# Nanobody variants against a DUF2764 domain-containing protein

The target was a DUF2764 domain-containing protein, possibly one domain of it, and the binder was a 113-residue nanobody. All structures and effects on binding were computed predictions, not measurements.

Target sequence: MDKYYFLVAELPTLFFDREPEVTIEYFLSETEKWMSSRDFQILSQVDINNYLTKPQNPRVLRDFQQFESALRTDLARFREAQKQKTDYKPASIPQSLIKEGNPLEIEIKLLELRWKLLDEMQREHHFDLAYLILYYLKLQILQRYMSFSKEKGMEKFQKLYEVIYESGDRKDNGN

Starting nanobody: DVQLQASGGGSVQAGGSLRLSCVASQNDAVIQMDGWYRQVPGSQRERVALITPANIHYAGSVEGRFTISRDNAKNSIYLQMNNLKPEDSAVYYCRALGDNPYWGQGTQVTVSS

In silico complex, binder last:
Amino acid sequence: MDKYYFLVAELPTLFFDREPEVTIEYFLSETEKWMSSRDFQILSQVDINNYLTKPQNPRVLRDFQQFESALRTDLARFREAQKQKTDYKPASIPQSLIKEGNPLEIEIKLLELRWKLLDEMQREHHFDLAYLILYYLKLQILQRYMSFSKEKGMEKFQKLYEVIYESGDRKDNGN
Amino acid sequence: DVQLQASGGGSVQAGGSLRLSCVASQNDAVIQMDGWYRQVPGSQRERVALITPANIHYAGSVEGRFTISRDNAKNSIYLQMNNLKPEDSAVYYCRALGDNPYWGQGTQVTVSS
């Protein structure tokens, strides 16, 4: 049932590689204002790091937690195999995501993997509690990303700046 | 029926500290204490601090001076209030969420110049 049409309509679209236009503080304040006490309690309990507790509801949160649990199991087994100098092929993720890069780069790739799953799940929800839960999980991903990426945010700006100046005559792609 | 007991209020001089405590009468899996609010007579209740599993948030007027914390084993939340100012004088309420919001009785904080 689509209970939260006005609330959802006022929320900006989120993008993985950009600082969100809304803070978690603003999001929680607005959701508290418009949601029932029970639904806000459910939303406020959502924590991206909680993958061991089975929530009573809703299905989208349980599905995400199952994904997260499988992901962490694969990472633990991959890490153990590296220690034992044996081969382990991850069941839930491409090995290329965790094989190359420093630990920060790998963590960012894993955040993007979670983002893509949440984004896919969110397309099947519109103006309901599930949409808001997925939105909050995305905000928590961005909060984590921004905490890693203050220096990397400046690097992305510098890269964008360089692309703009180096592509001053950008007729090479036909557009 | 959930009962919330807030305590720790009192009178202090400006610059002083107080620690508020709120305890729920019984464990209930559908009830979550999530914050502290305050109210001055004639005004609406305002949020002072909110604690969720993922995040903690403070009103701008208290950030850096107040700290909310939670002890799940004791069914309690706390508010450590440092560097108190006269404008912090109010009745402080803890809140729990469920089918309806639940409020404590409140505890008076009075800060003199």
């Amino acid at each position: 049932m689509d209970k939260y049409y006005f609330l959802v309509a006022e929320l900006p679209t989120l993008f993985f590689d950009r600082e969100p236009e809304v803070t978690i503080e603003y999001f929680l304040s607005e959701t508290e204002k418009w949601m029932s006490s029970r639904d806000f309690q459910i939303l406020s309990q959502v924590d991206i790091n909680n993958y061991l507790t089975k929530p009573q509801n809703p299905r989208v949160l349980r599905d995400f937690q199952q994904f997260e649990s499988a992901l962490r199991t694969d990472l633990a087994r991959f890490r153990e195999a590296q220690k034992q100098k044996t081969d382990y092929k991850p069941a839930s993720i491409p090995q290329s995501l965790i094989k190359e890069g420093n630990p920060l780069e790998i963590e960012i790739k894993l955040l993007e993997l979670r983002w893509k799953l949440l984004d896919e799940m969110q397309r099947e929800h519109h103006f309901d509690l599930a949409y808001l839960i997925l939105y909050y999980l995305k905000l928590q991903i961005l909060q984590r990303y921004m905490s890693f990426s203050k220096e990397k945010g400046m690097e992305k700006f510098q890269k964008l700046y360089e692309v703009i100046y180096e592509s001053g005559d950008r007729k090479d792609n036909g557009n | 029926d959930v009962q919330l007991q807030a305590s720790g209020g009192g009178s202090v001089q400006a610059g002083g500290s107080l620690r508020l405590s709120c305890v729920a009468s019984q464990n209930d899996a559908v009830i979550q204490m999530d914050g502290w609010y305050r109210q001055v007579p004639g005004s609406q209740r305002e949020r002072v601090a909110l604690i969720t599993p993922a995040n903690i948030h403070y009103a701008g007027s208290v950030e850096g001076r107040f700290t909310i914390s939670r002890d799940n084993a004791k069914n309690s939340i706390y508010l450590q209030m440092n560097n108190l100012k006269p404008e912090d004088s109010a009745v402080y309420y803890c809140r729990a969420l469920g089918d309806n919001p639940y409020w404590g009785q409140g505890t008076q904080v009075t800060v003199s110049s």

Numbering is sequential along each chain rather than by an antibody scheme. Residues belong to the nanobody unless labelled as the target's.

The starting design sat on a mostly helical surface. In CDR2, L50 lay against target L28, residues 52–54 covered target S44, Q45 and D47, N55 hydrogen-bonded to target Y136, and H57 rested on target I24 and E25. CDR1 met target Q41 and Q45, while CDR3 reached target S37, R38, F40 and Q41. Framework Y37 and R47 joined CDR3 R95 around target E32, giving it a hydrogen bond and salt bridges.

Each variant was made from, and compared with, the parent sequence, meaning the best design at that point.

## 1. H57→I

Against the target, H57→I made for a far better predicted binder. The CDR2 histidine had touched target I24 and E25, whereas isoleucine lay against target E25 and L28. R47 also gained a hydrogen bond to target S29, and R95 settled against target E32. A branched, nonpolar side chain probably suited the target's leucine and the carbon stem of its glutamate better than a polar ring did. This variant became the parent sequence.

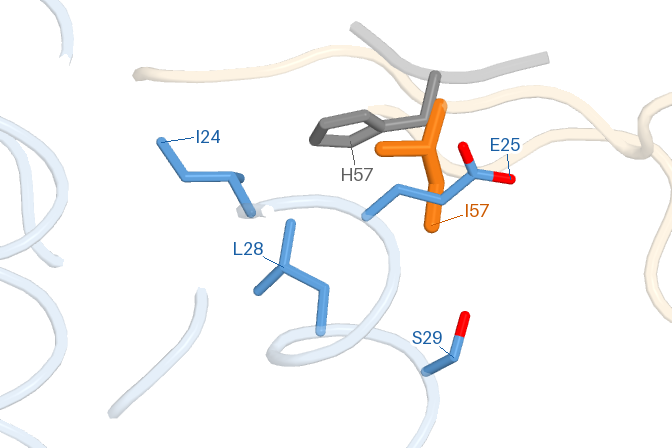
H57→I beside target I24, E25, L28 and S29, with the old side chain gray, the new one orange and target residues blue. These views use one predicted model apiece and draw its polar contacts as dashes; only those that persist from model to model count as bonds in the text.

## 2. L50→D and R95→K

Relative to the parent sequence, L50→D with R95→K was predicted to strongly disfavor complex formation. In the parent, CDR2 L50 contacted target F40 and CDR3 R95 paired with target E32. The variant could not be placed reliably. Putting a carboxylate beside an aromatic ring was a plausible cost, but the two mutations were not separated.

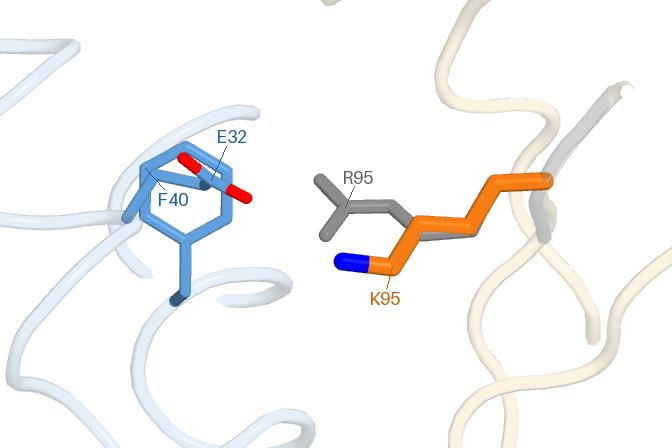
R95→K near target E32 and F40, with the variant laid onto the parent's pose.

## 3. I31→N and L50→V

For the I31→N, L50→V variant, the modelled interface bound far worse. CDR1 I31 had only grazed target Q41, and N31 gained a backbone hydrogen bond to target Q45. However, V50 no longer reached target F40, hydrogen bonds to target E32 and S29 disappeared, and I57 left target L28. Shortening the leucine may have unsettled its neighbors, although the asparagine could have contributed.

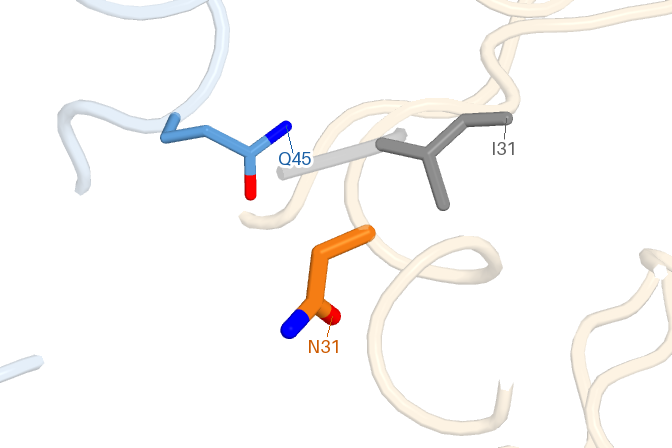
I31→N near target Q45, with the parent laid onto the variant's pose.

## 4. T52→N and P53→I

Once T52→N and P53→I were introduced, the nanobody became a much weaker binder in the prediction. These CDR2 residues had fitted against target S44, Q45 and D47, and no dependable arrangement emerged with their replacements. This close-fitting stretch may have had little room for larger side chains.

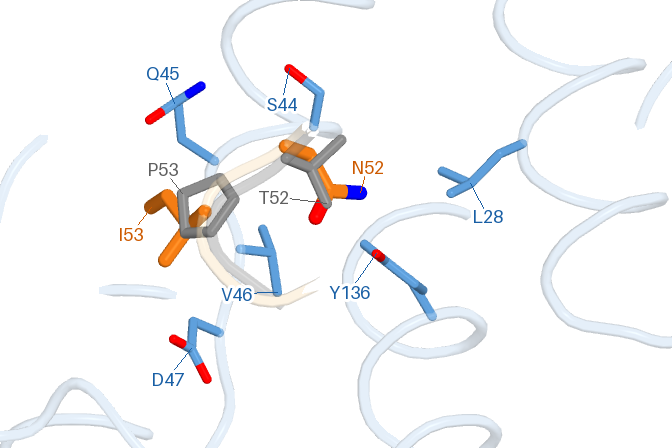
T52→N and P53→I near target L28, S44, Q45 and D47, with the variant laid onto the parent's pose.

## 5. G98→D

With G98→D, the complex was expected to form about as readily as before. This CDR3 position kept its backbone-to-backbone hydrogen bond with target R38 but lost the bond to target S37. L97 picked up contact with that serine, while R95 fitted less closely against target E32. The small changes apparently balanced, and the mutation was not kept.

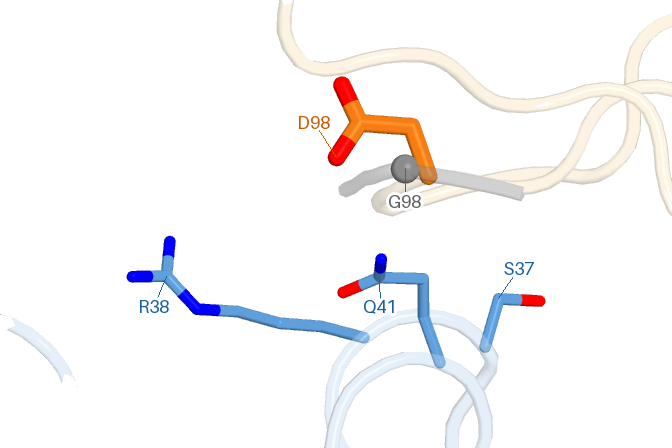
G98→D beside target S37, R38 and Q41.

## 6. I31→Y and R95→K

Together, I31→Y and R95→K made for a worse predicted binder. Tyrosine, like isoleucine, hardly reached target Q41. Lysine kept the salt bridge to target E32 but lost arginine's packing against it, and the nanobody's D34 now lay near that same negative charge. This suggested that arginine's broad, flat end offered more than charge alone, though an effect of Y31 was not excluded.

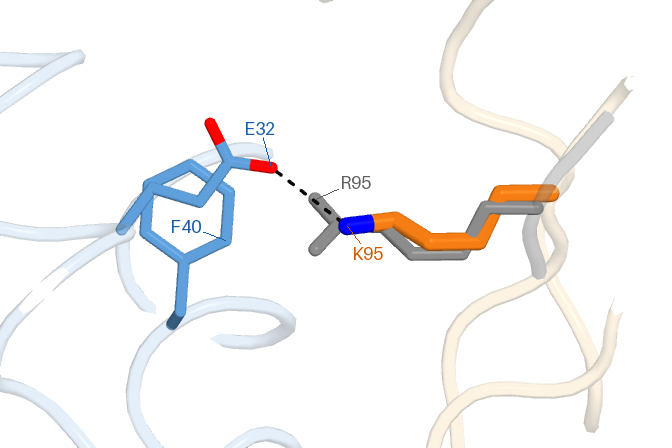
R95→K beside target E32 and F40.

## 7. V30→D

Relative to the parent sequence, V30→D seemed to leave modelled complex formation essentially unaffected. The CDR1 valine had skimmed target R38 and Q41. Aspartate made backbone hydrogen bonds to both, and L97 added one to target Q41. Such bonds may simply have replaced bonds to water, and the parent sequence was retained.

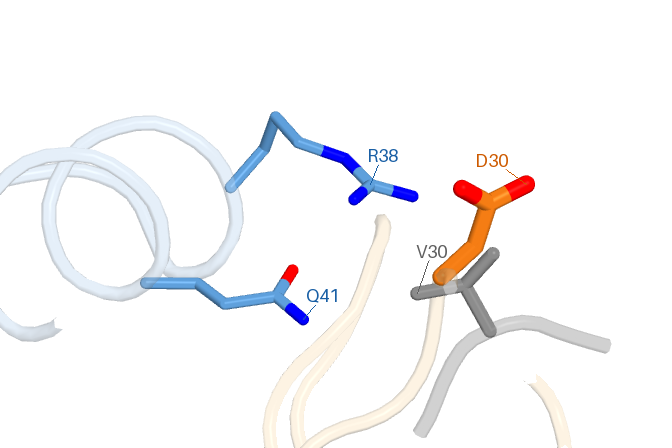
V30→D beside target R38 and Q41.

## 8. G98→F and D99→L

For the G98→F, D99→L variant, the interface was predicted to bind far worse. G98 had made backbone hydrogen bonds to target S37 and R38, and D99 had formed a salt bridge with that arginine. Both hydrophobic replacements made only glancing contact. CDR3 appeared to have given up its polar attachments without finding a nonpolar surface in return.

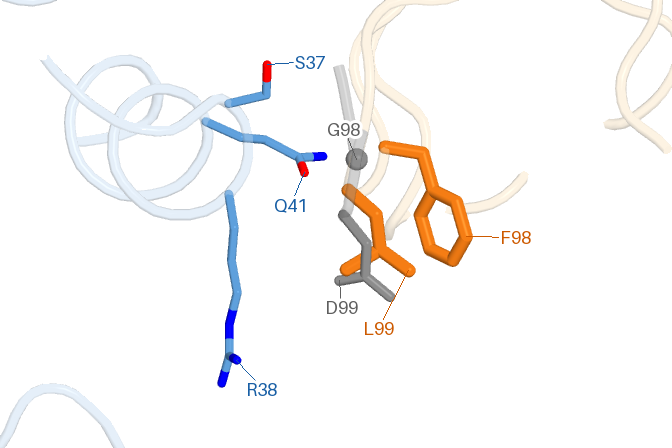
G98→F and D99→L beside target S37, R38 and Q41.

## 9. Q32→Y and R95→N

Once Q32→Y and R95→N were introduced, predicted binding became much weaker. CDR1 Q32 had lain against target Q41 and Q45, but the variant had no trustworthy pose for comparison. A short, neutral asparagine could not reproduce the R95 salt bridge to target E32, and tyrosine may have crowded the target's glutamines. Either could have been responsible.

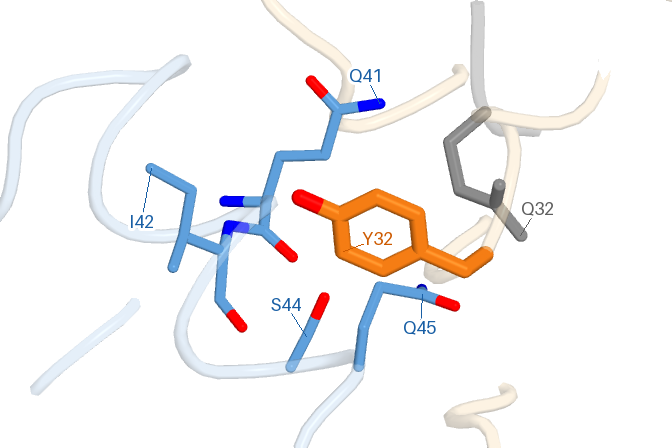
Q32→Y near target Q41, I42, S44 and Q45, with the variant laid onto the parent's pose.

## 10. N100→A

After N100→A, the complex was predicted to form about as readily as the parent's. Both residues merely brushed target S37, although L97 gained a backbone hydrogen bond to target Q41. The amide at this CDR3 position evidently contributed little, and the mutation was not carried forward.

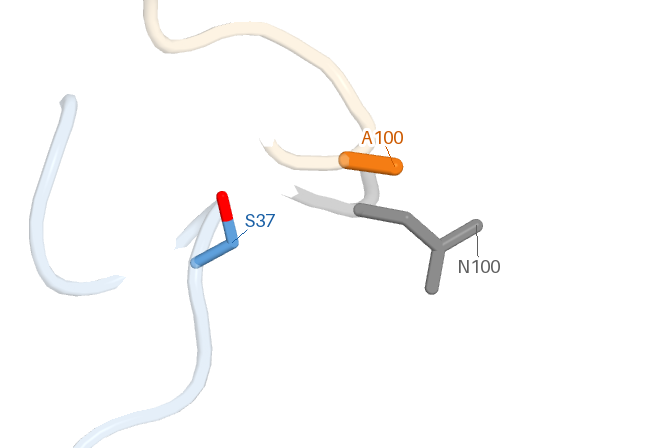
N100→A beside target S37.

## 11. P53→A and G98→R

Against the target, P53→A with G98→R made for a better predicted binder. Alanine kept proline's contact with target Q45, gave up target D47 and formed a backbone-to-backbone hydrogen bond with target S44. Q32 also bonded to that serine, while L50 and T52 gained contact with target E32 and L28, respectively. R98 lost glycine's backbone bonds and scarcely met the target.

Unlike proline, alanine has a backbone NH to donate, so the contacts pointed toward position 53, but neither mutation was tested alone. Both entered the parent sequence.

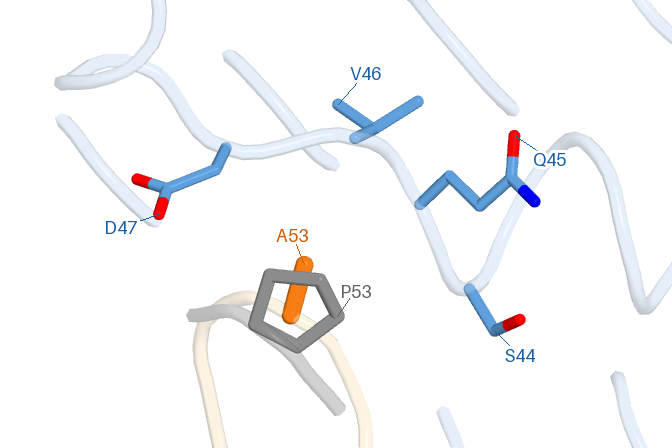
P53→A beside target S44, Q45, V46 and D47.

## 12. N55→H and I56→T

Relative to the new parent sequence, N55→H with I56→T was predicted to favor complex formation. In CDR2, histidine preserved asparagine's contacts with target I24 and L28 and its hydrogen bond to target Y136. It also nestled against target Y136 and Q140 and bonded to target Q143, while T52 lost a bond to target Y136. Position 56 had no consistent contact before or after.

The larger, still polar ring plausibly filled this mixed patch better, though T56 may have acted indirectly. Both mutations were carried forward.

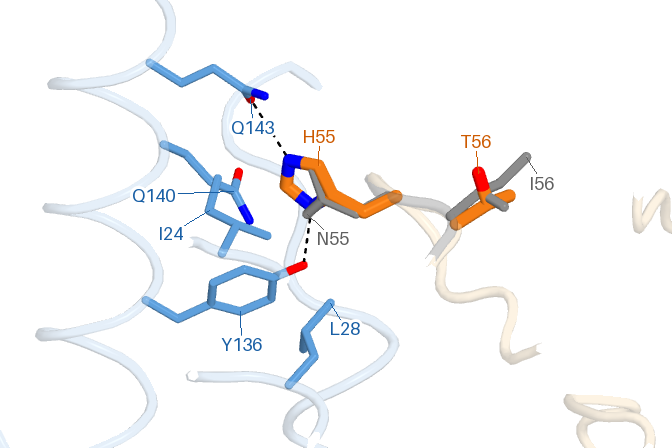
N55→H and I56→T with target I24, L28, Y136, Q140 and Q143.

## 13. L50→F and Y58→A

For the L50→F, Y58→A variant, the computed interface bound far worse. Leucine had contacted target E32 and F40, whereas phenylalanine met target L28 instead. I57 lost target S29, although T52 regained its bond to target Y136. Position 58 stayed at the fringe of target E25. The new ring may have fitted poorly, or removing the tyrosine may have deprived CDR2 of internal support.

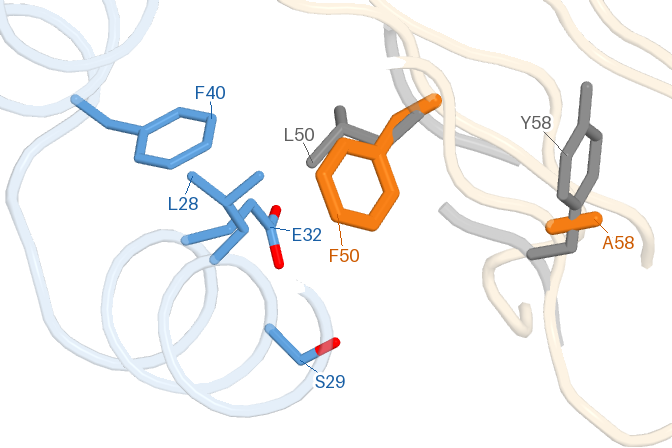
L50→F and Y58→A with target L28, S29, E32 and F40.

## 14. D34→S and D99→M

Once D34→S and D99→M were introduced, the nanobody became a far weaker predicted binder. CDR1 D34 had only grazed target F40, whereas D99 had paired with target R38. No reliable complex was obtained. As in variant 8, losing the charge at position 99 was a likely cause, again confounded by a second mutation.

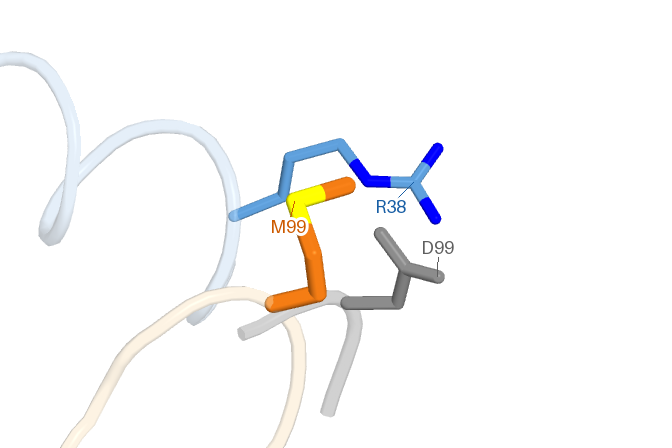
D99→M with target R38.

## 15. I57→T

With I57→T, the complex was expected to form less readily. Threonine still touched target E25 and L28 but lost isoleucine's contact with target S29. Both side chains branch at the same carbon, so this single mutation suggested that isoleucine's extra length and nonpolar surface mattered. I57 stayed.

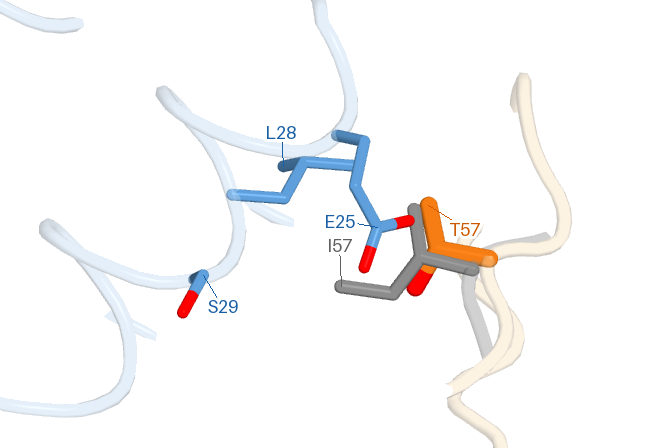
I57→T beside target E25, L28 and S29.

## 16. A53→P and R98→G

The double reversion, A53→P with R98→G, made for a worse predicted binder. Glycine recovered its backbone bonds to target S37 and R38, but proline lost the bond to target S44, and T52 left target L28. This agreed with variant 11 and suggested that the CDR2 fit outweighed the restored CDR3 bonds.

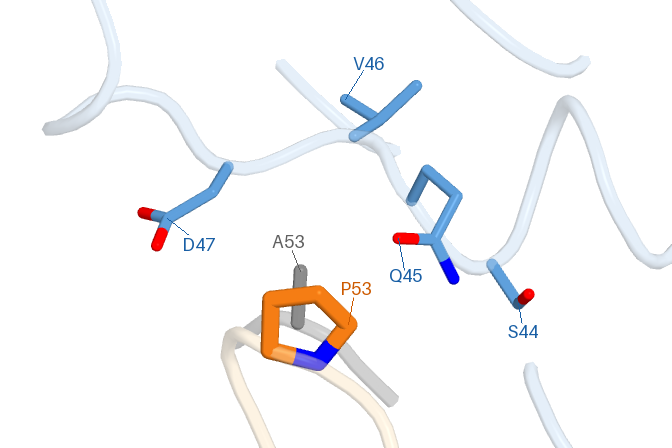
A53→P beside target S44, Q45, V46 and D47.

## 17. D34→N and P101→A

Relative to the parent sequence, D34→N with P101→A seemed to leave predicted complex formation about the same. Position 34 remained marginal to target F40. In CDR3, A101 made a backbone hydrogen bond to target S37, which proline had only skimmed, while I57 lost target S29. Gain and loss may have cancelled, and neither mutation was kept.

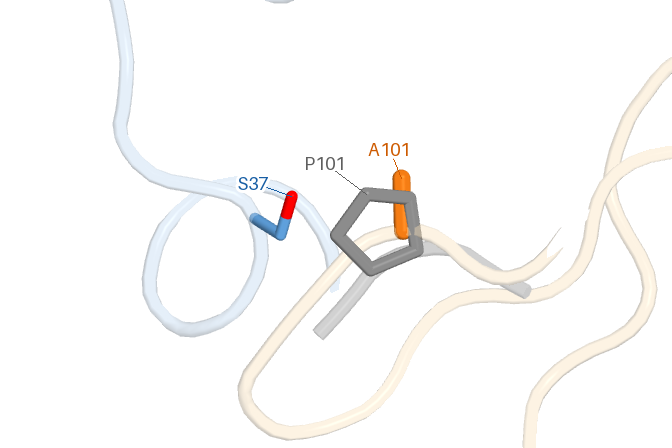
P101→A beside target S37.

## Final design

Variant 12 was the best overall and was predicted to bind far better than the starting design, with a confidently modelled interface. It carried P53→A, N55→H, I56→T, H57→I and G98→R.

Final sequence: DVQLQASGGGSVQAGGSLRLSCVASQNDAVIQMDGWYRQVPGSQRERVALITAAHTIYAGSVEGRFTISRDNAKNSIYLQMNNLKPEDSAVYYCRALRDNPYWGQGTQVTVSS

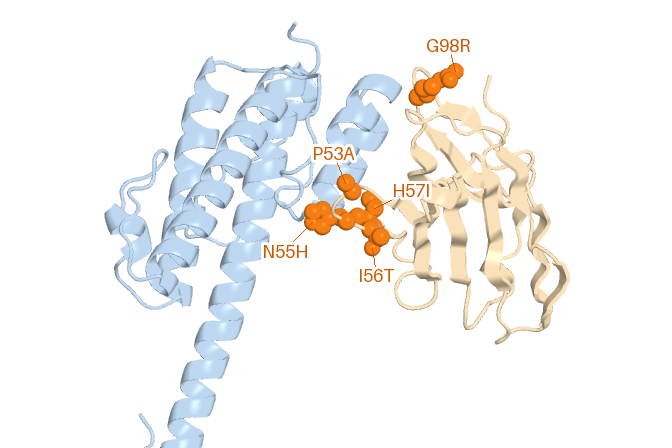
The final complex, with the target pale blue, the nanobody pale orange and side chains that differ from the start as orange spheres.

## What this target wants from a binder

The predictions favored a closely fitted CDR2. The clearest preference was for nonpolar isoleucine at 57, against target E25, L28 and S29, over histidine or threonine. Paired mutations supported a small residue with a free backbone NH at 53, beside target S44, and a hydrogen-bonding ring at 55, reaching target Y136 and Q143. T56 and R98 accompanied those gains without a demonstrated role of their own.

Around CDR2, the favored designs kept complementary charges: R47 and R95, assisted by Y37, at target E32, and D99 at target R38. They also kept polar Q32 at target S44 and Q45, and leucines at 50 and 97 against target F40.

The predictions argued against replacing L50, R95 or D99, or enlarging positions 52 and 53 together, although all of that evidence came from double mutations. Extra backbone hydrogen bonds at peripheral positions such as 30 and 101 brought no predicted advantage.